A helical minibinder against a Reichenbachiellaceae response regulator

The surface this binder covers is a mostly helical patch of valine, isoleucine and leucine side chains, accompanied by lysines and a glutamate in a loop. It belongs to a response regulator transcription factor from Reichenbachiellaceae, and the sequence shown may be just one domain of that protein.

Target sequence: MHNSLTKRENQVLKLILAEMSNAAIAEQLEISEKTVESHRKSIYLKTGTKTIVGLVKFVIQSKIIRIN

Starting binder, 81 residues: SESLDLLLRALAIMRRNVQAAVRASGPAARDVSEGEAFERARAAMERRIEAFMRDPGDLPELIREFLPVVRTYEDVMRAIN

Predicted starting complex, target first:
């Protein structure tokens, strides 16, 4: 399955992995919390996971594909 | 590097989640050996990452070594729940 994250989704993903709240992410990226939640839902849909550890696995597997 | 920071952060998150799940299981629920198996895998990987930071080698190989640790975590979390 090939579902690439957008540039903005990658920015949000990094902050999710830093365990930042939606409010903190919204403040840092200067967007609404509603927009953060929309990006978060899109990220989970594209990665096929519902957990932070699942997101880490996705990122690691993506780096392996690029490196190998 | 960003890749190494991600791996270390992931290990910390997984450790915290396993510890919480083991504590929530209580005496009546589960064999603590599952949590111990993960802790051994996590600790070994953490030492591997630290060694890599001191004497870098093949980063792709290091990243590949991490996936089994995630698999072990997933198996443990499934077994506890």
């Amino acid at each position: 399955m090939h579902n690439s994250l957008t540039k903005r989704e990658n920015q949000v993903l990094k902050l999710i992995l830093a365990e930042m709240s939606n409010a903190a992410i919204a403040e840092q990226l200067e967007i609404s919390e509603k927009t953060v939640e929309s990006h978060r839902k899109s990220i989970y849909l594209k990665t096929g996971t519902k957990t932070i550890v699942g997101l880490v696995k996705f990122v690691i597997q993506s780096k392996i594909i690029r490196i190998n | 590097s960003e890749s190494l920071d991600l791996l270390l952060r992931a290990l910390a998150i997984m450790r915290r989640n396993v510890q919480a799940a083991v504590r929530a299981s209580g005496p009546a629920a589960r064999d603590v050996s599952e949590g111990e198996a993960f802790e051994r895998a996590r600790a070994a990987m953490e030492r591997r990452i630290e060694a890599f930071m001191r004497d870098p080698g093949d980063l792709p190989e290091l990243i590949r070594e991490f996936l089994p640790v995630v698999r072990t975590y997933e198996d443990v979390m499934r077994a506890i729940n």

All structures and changes in binding here come from computation, not measurement.

The binder meets the target with helices 1 and 3. Each trial places mutations in the baseline, meaning the best design so far, and is judged against it. Mutations are always in the binder.

1. As a result of L6->V and Y73->F, much of the predicted affinity is lost. In the baseline, L6 on helix 1 rests against target V59, and Y73 on helix 3 against target V53. Valine shortens the first side chain and suits a helix less well, while phenylalanine removes the hydroxyl from the second. The variant cannot be placed reliably on the target, so either change could be responsible.

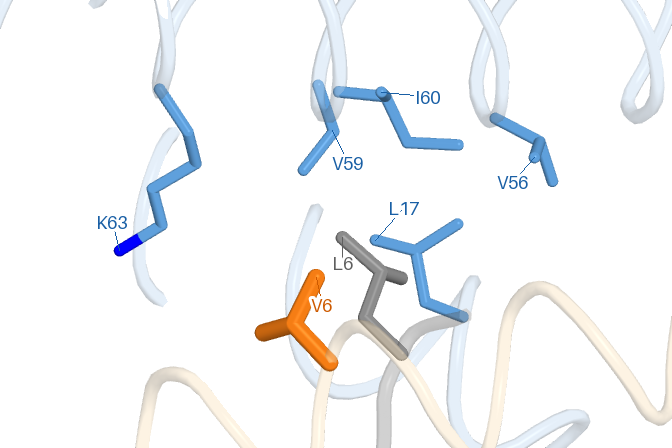
Binder L6->V with target L17, V56 and V59, showing the old side chain in gray, the new one in orange and target residues in blue. Dashes in these pictures mark polar contacts in a single prediction; only those that persist from model to model count as bonds in the text.

2. The predicted effect of P60->F and E74->D on affinity is detrimental. On helix 3, P60 lies against target I67, and E74 forms a salt bridge, a pairing of opposite charges, with target K57. Aspartate keeps the charge with less reach, and phenylalanine may be too bulky to replace proline. The new contacts are uncertain, so both explanations are tentative.

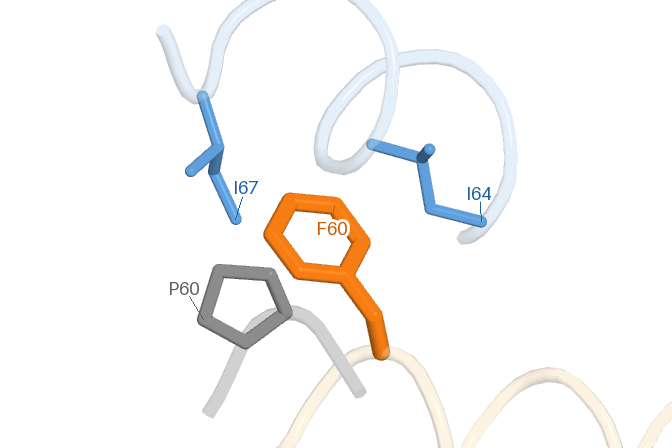
Binder P60->F with target I64 and I67.

3. E2->S and L7->K, when placed in the baseline, shift predicted binding very unfavorably. Serine cannot keep the salt bridge from E2 to target K14, and lysine puts a charge where L7 covers target I60. Taking a charge out of water without a partner is costly, which may explain the loss, although no dependable bound arrangement emerges.

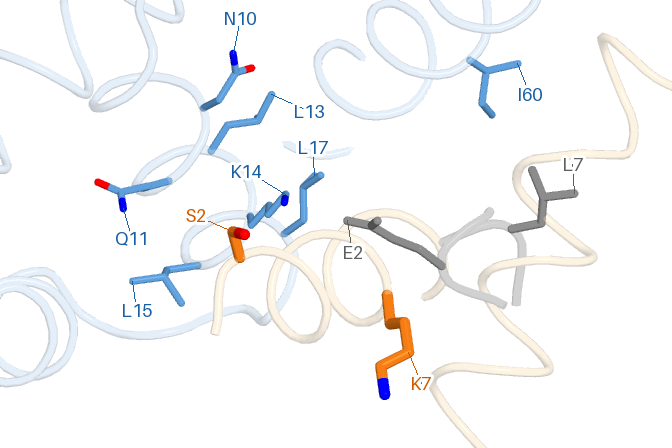
Binder E2->S and L7->K, overlaid on the baseline pose, with target K14 and I60.

4. The variant with S3->L and L6->R is predicted to bind far less tightly than the baseline. S3 only grazes target K63, whereas L6 has a hydrophobic partner in target V59. Arginine seems a poor match for that partner, but the variant's position is unresolved, and the added leucine may also contribute.

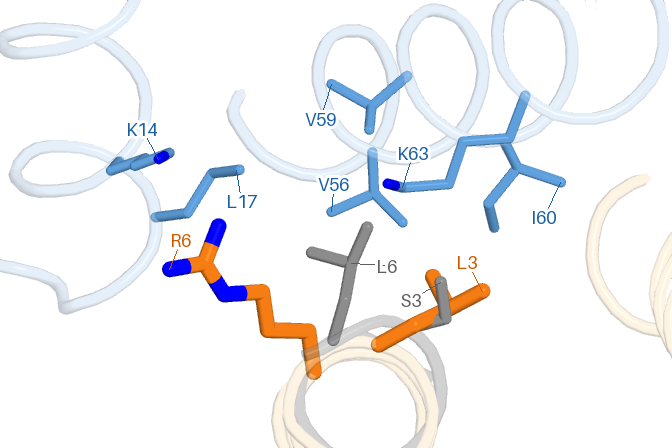
Binder S3->L and L6->R, overlaid on the baseline pose, with target L17, V59 and K63.

5. According to the prediction, R9->E and E74->D make the binder much worse at holding the target. R9 on helix 1 lies against target A18, next to the acidic E19, so reversing its charge could cause repulsion. Aspartate again shortens the partner of target K57. There is no trustworthy model of this complex to separate the two effects.

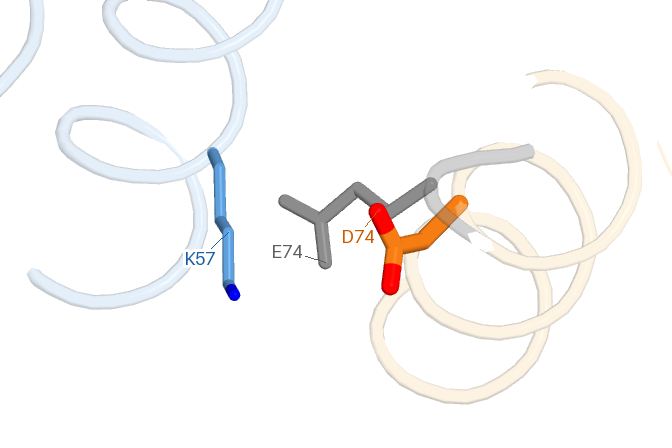
Binder E74->D, overlaid on the baseline pose, with target K57.

6. Carrying A10->Y and P60->I, the binder is severely impaired in predicted binding. A10 touches target V56, and P60 touches target I67. When a side chain as small as alanine already reaches the target, there may be no room for a ring. Crowding is only an inference, since the variant has no clear placement and also loses its proline.

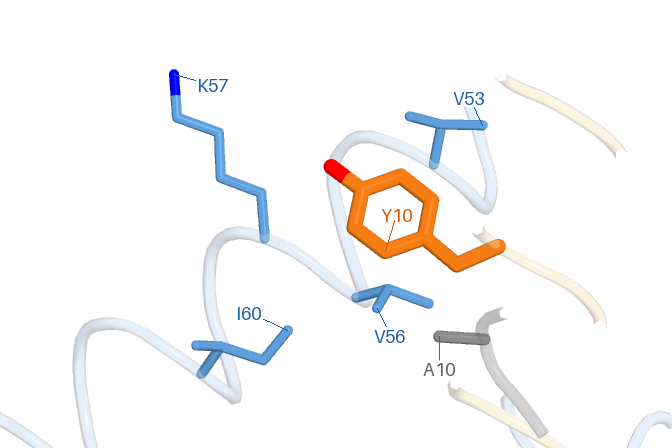
Binder A10->Y with target V53, V56 and I60.

7. As a result of L7->M and I63->M, considerable predicted affinity is gained. M7 keeps the contact with target I60. On helix 3, I63 meets target I64, whereas M63 spans target I60, K63 and I64, probably because methionine is longer and more flexible. Elsewhere, binder R9 gains a salt bridge to target E19, binder I13 reaches target V53, and binder F66 reaches target V56, while binder E2 loses its bridge to target K14. Neither mutation is tested alone, and both enter the baseline.

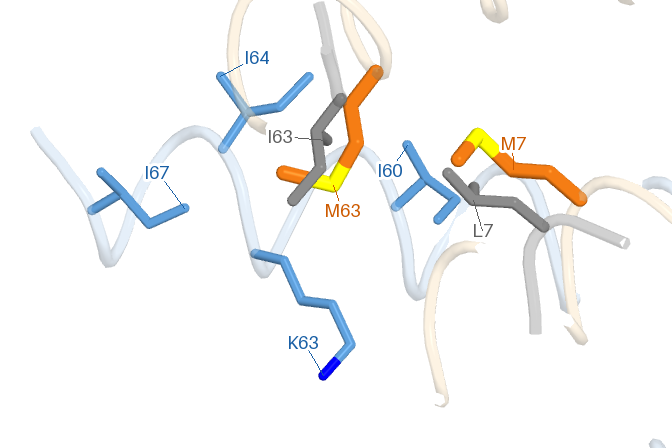
Binder L7->M and I63->M with target I60, K63, I64 and I67.

8. The expected effect of L67->Q and V70->W on affinity is strongly detrimental. On helix 3, L67 sits against target I60 and Q61, but the polar glutamine only brushes Q61 and I64. Tryptophan keeps V70's contact with target K57 and adds I60, while binder M7 loses I60. Binder L6 also loses target L17, and R9 its salt bridge, though E2 gains one to target K63. The pair seems to disturb the fit of helix 1 as well.

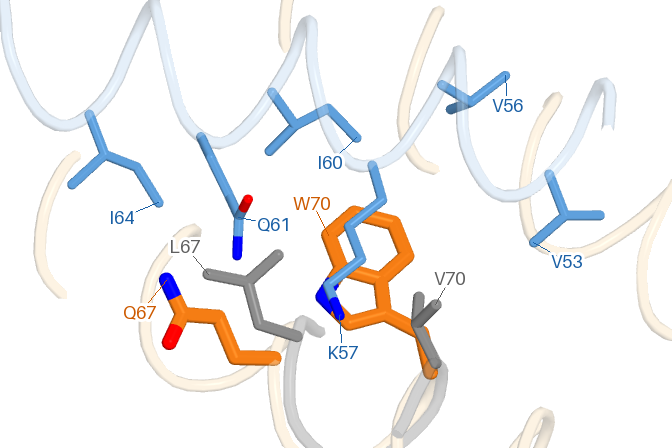
Binder L67->Q and V70->W with target K57, I60, Q61 and I64.

9. Placed in the baseline, R16->H and Y73->V shift computed binding sharply for the worse. R16 on helix 1 forms a salt bridge with target E19, which the shorter, mostly neutral histidine is unlikely to replace. Valine offers target V53 much less surface than the ring of Y73. Either could matter, but the variant's contacts cannot be assigned with confidence.

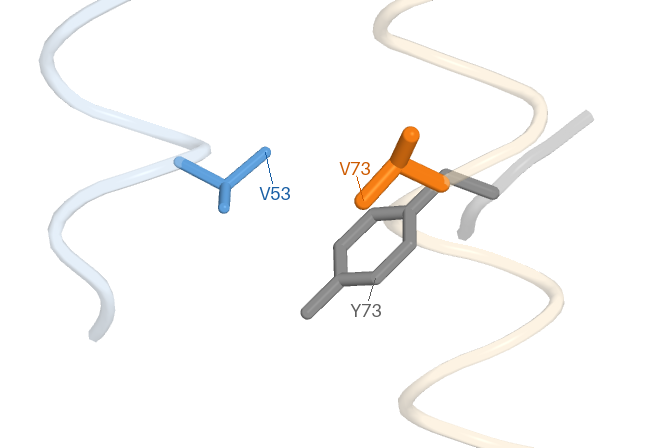
Binder Y73->V with target V53.

10. The complex with the R16->V and Y73->L variant is modelled as much less tight than the baseline complex. Leucine offers target V53 more hydrophobic surface than valine does, but position 16 again lacks a charge for target E19. The binding geometry is again uncertain, so the need for arginine cannot be separated from the need for tyrosine.

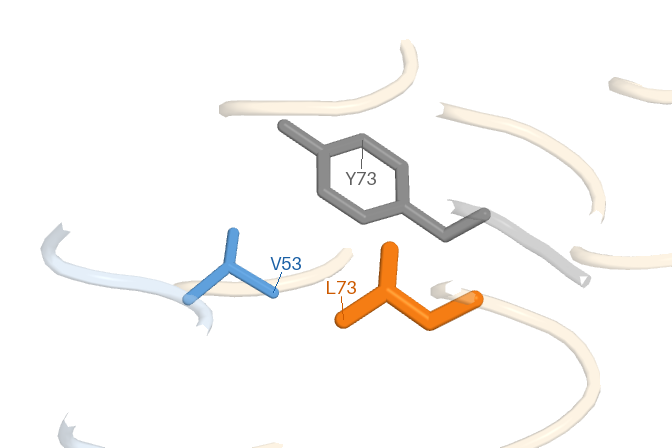
Binder Y73->L with target V53.

11. According to the prediction, R9->K and Y73->T make the binder worse at holding the target. R9 both donates a hydrogen bond to the backbone of target L17 and pairs with target E19, while lysine merely skims L17 and A18. Charge alone apparently cannot replace arginine's reach and branched tip. T73 still touches target V53. Binder L6 trades target L17 for V59, I60 and K63, while binder M7 and I13 lose target I60 and V53, respectively.

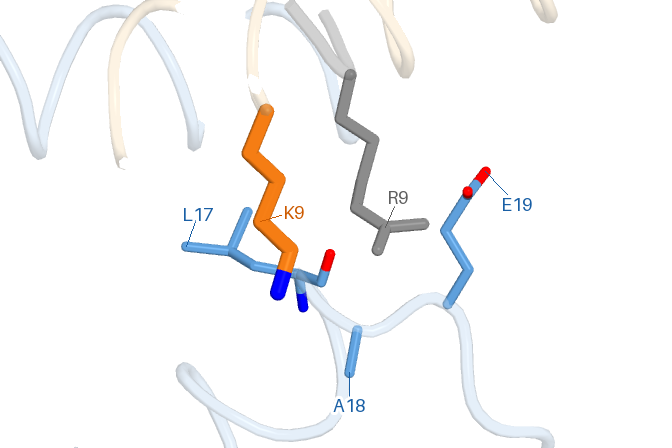
Binder R9->K with target L17, A18 and E19.

12. Carrying L6->K and V70->M, the binder is greatly impaired in modelled binding. K6 keeps leucine's contact with target L17 and adds V59, but brings its positive charge near target K63. M70 extends valine's contact with target K57 to V53 and V56. The binder shifts, losing the R9 salt bridge and the contacts of I13 with target V53 and F66 with target V56. Repulsion or added bulk may outweigh the local gains.

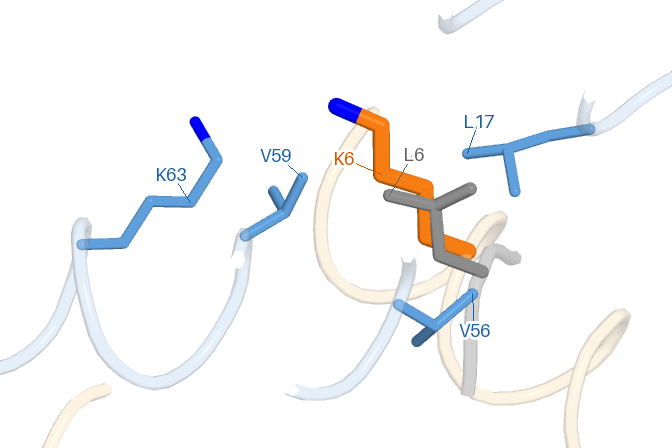
Binder L6->K with target L17, V59 and K63.

13. As a result of A41->K and R71->D, predicted affinity is gained. Position 41 on helix 2 has no consistent target contact before or after. R71 on helix 3 has none either, but D71 forms a salt bridge with target K57, which binder E74 gives up. Binder L67 and V70 add contacts with target K57 and V53, respectively. The charge reversal is a plausible explanation, though an indirect effect of K41 cannot be excluded. Both mutations join the baseline.

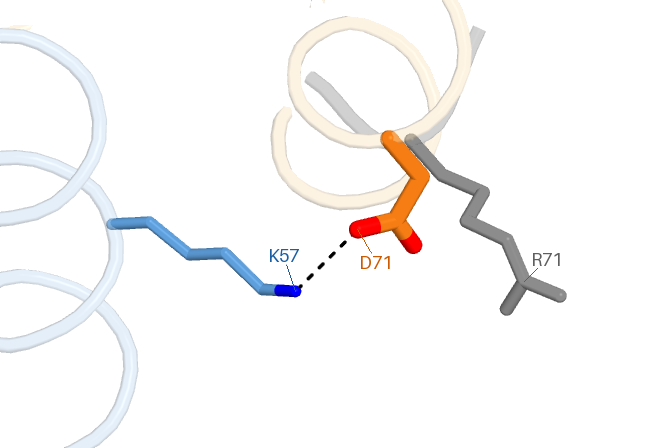
Binder R71->D with target K57.

14. The computed effect of E2->I and F66->V on affinity is highly detrimental. E2 only grazes target K63, and isoleucine finds no lasting contact. F66 on helix 3 spans target V56 and I60, whereas valine reaches only I60, possibly leaving a gap. Binder R9 and I13 also lose their packing against target A18 and E19, respectively, although binder E74 regains its bridge to target K57.

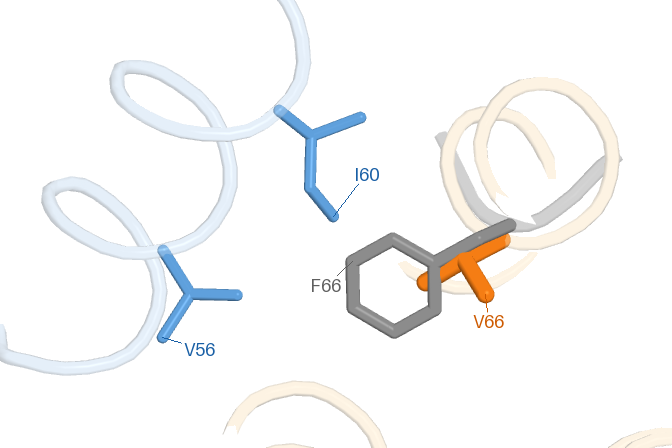
Binder F66->V with target V56 and I60.

15. S3->Q and R64->P, when placed in the baseline, shift predicted binding very unfavorably. Glutamine, like serine, makes only glancing contact with target I60 and K63. Binder R64 leans on target I64, a contact proline loses, and binder L67 comes away from target I60. Proline lacks the backbone hydrogen that helical hydrogen bonding needs, so it may also distort helix 3.

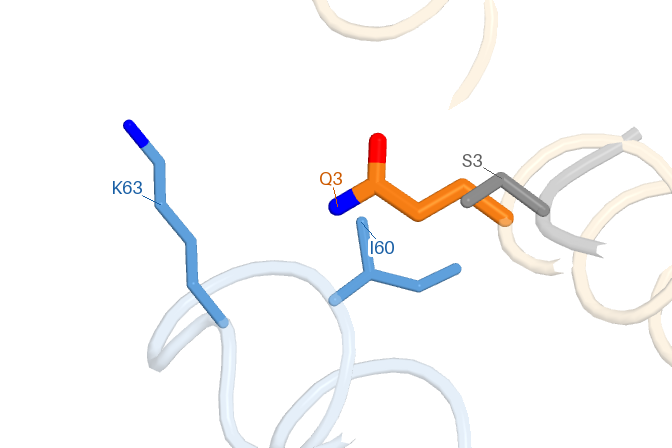
Binder S3->Q with target I60 and K63.

16. The variant with M7->L and R64->S is expected to bind far less tightly than the baseline. Leucine still meets target I60, but serine scarcely reaches target I64. Binder R9 loses its backbone hydrogen bond, and I13 and F66 lose target V53 and V56, respectively, while the E74 salt bridge returns. Both replacements of R64 weaken or remove its contact, suggesting that its long side chain matters, though the return to L7 may also cost something.

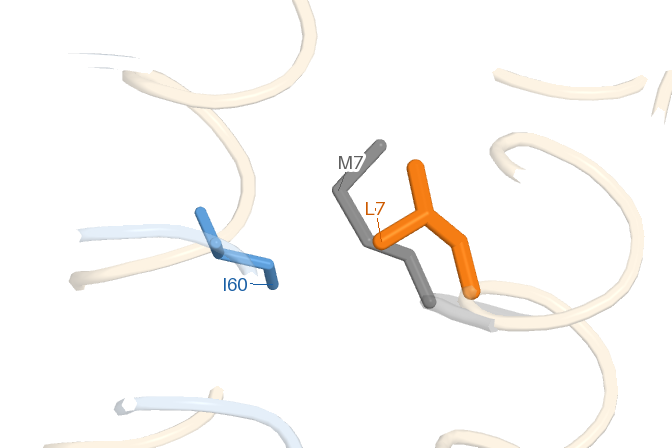
Binder M7->L with target I60.

The best design overall comes from trial 13 and carries L7->M, A41->K, I63->M and R71->D. It is predicted to bind far better than the start, and its interface is modelled with confidence.

Final binder: SESLDLMLRALAIMRRNVQAAVRASGPAARDVSEGEAFERKRAAMERRIEAFMRDPGDLPELMREFLPVVDTYEDVMRAIN

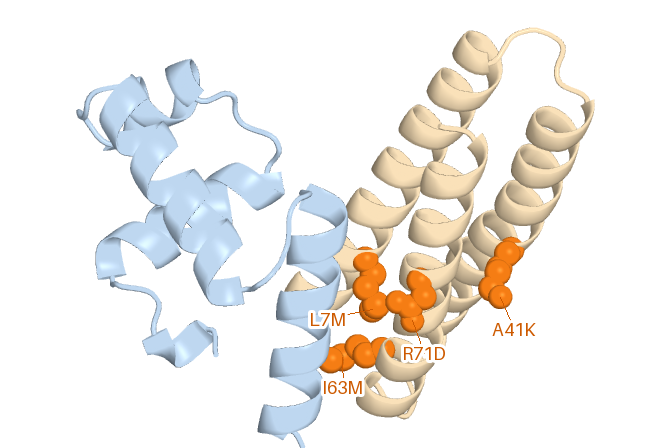
The whole final complex, with the target in pale blue, the binder in pale orange and side chains that differ from the start as orange spheres.

The predictions favor a closely fitted hydrophobic face over target V53, V56, V59, I60 and I64. Binder helix 1 supplies L6, M7, a small A10, I13 and M14. Helix 3 supplies flexible M63, aliphatic L67 and V70, and aromatic F66 and Y73, with P60 and the long R64 covering target I67 and I64. Around this face, the predictions favor complementary charges: binder arginines at 9 and 16 for target E19, and aspartate at 71 for target K57.

They disfavor variants with positive charges at binder positions 6 or 7, large rings at 10 or 70, a polar residue at 67, smaller side chains at 64, 66 or 73, or replacements for R9, R16 or P60. Because every trial changes two residues, each of these single-position preferences remains an inference.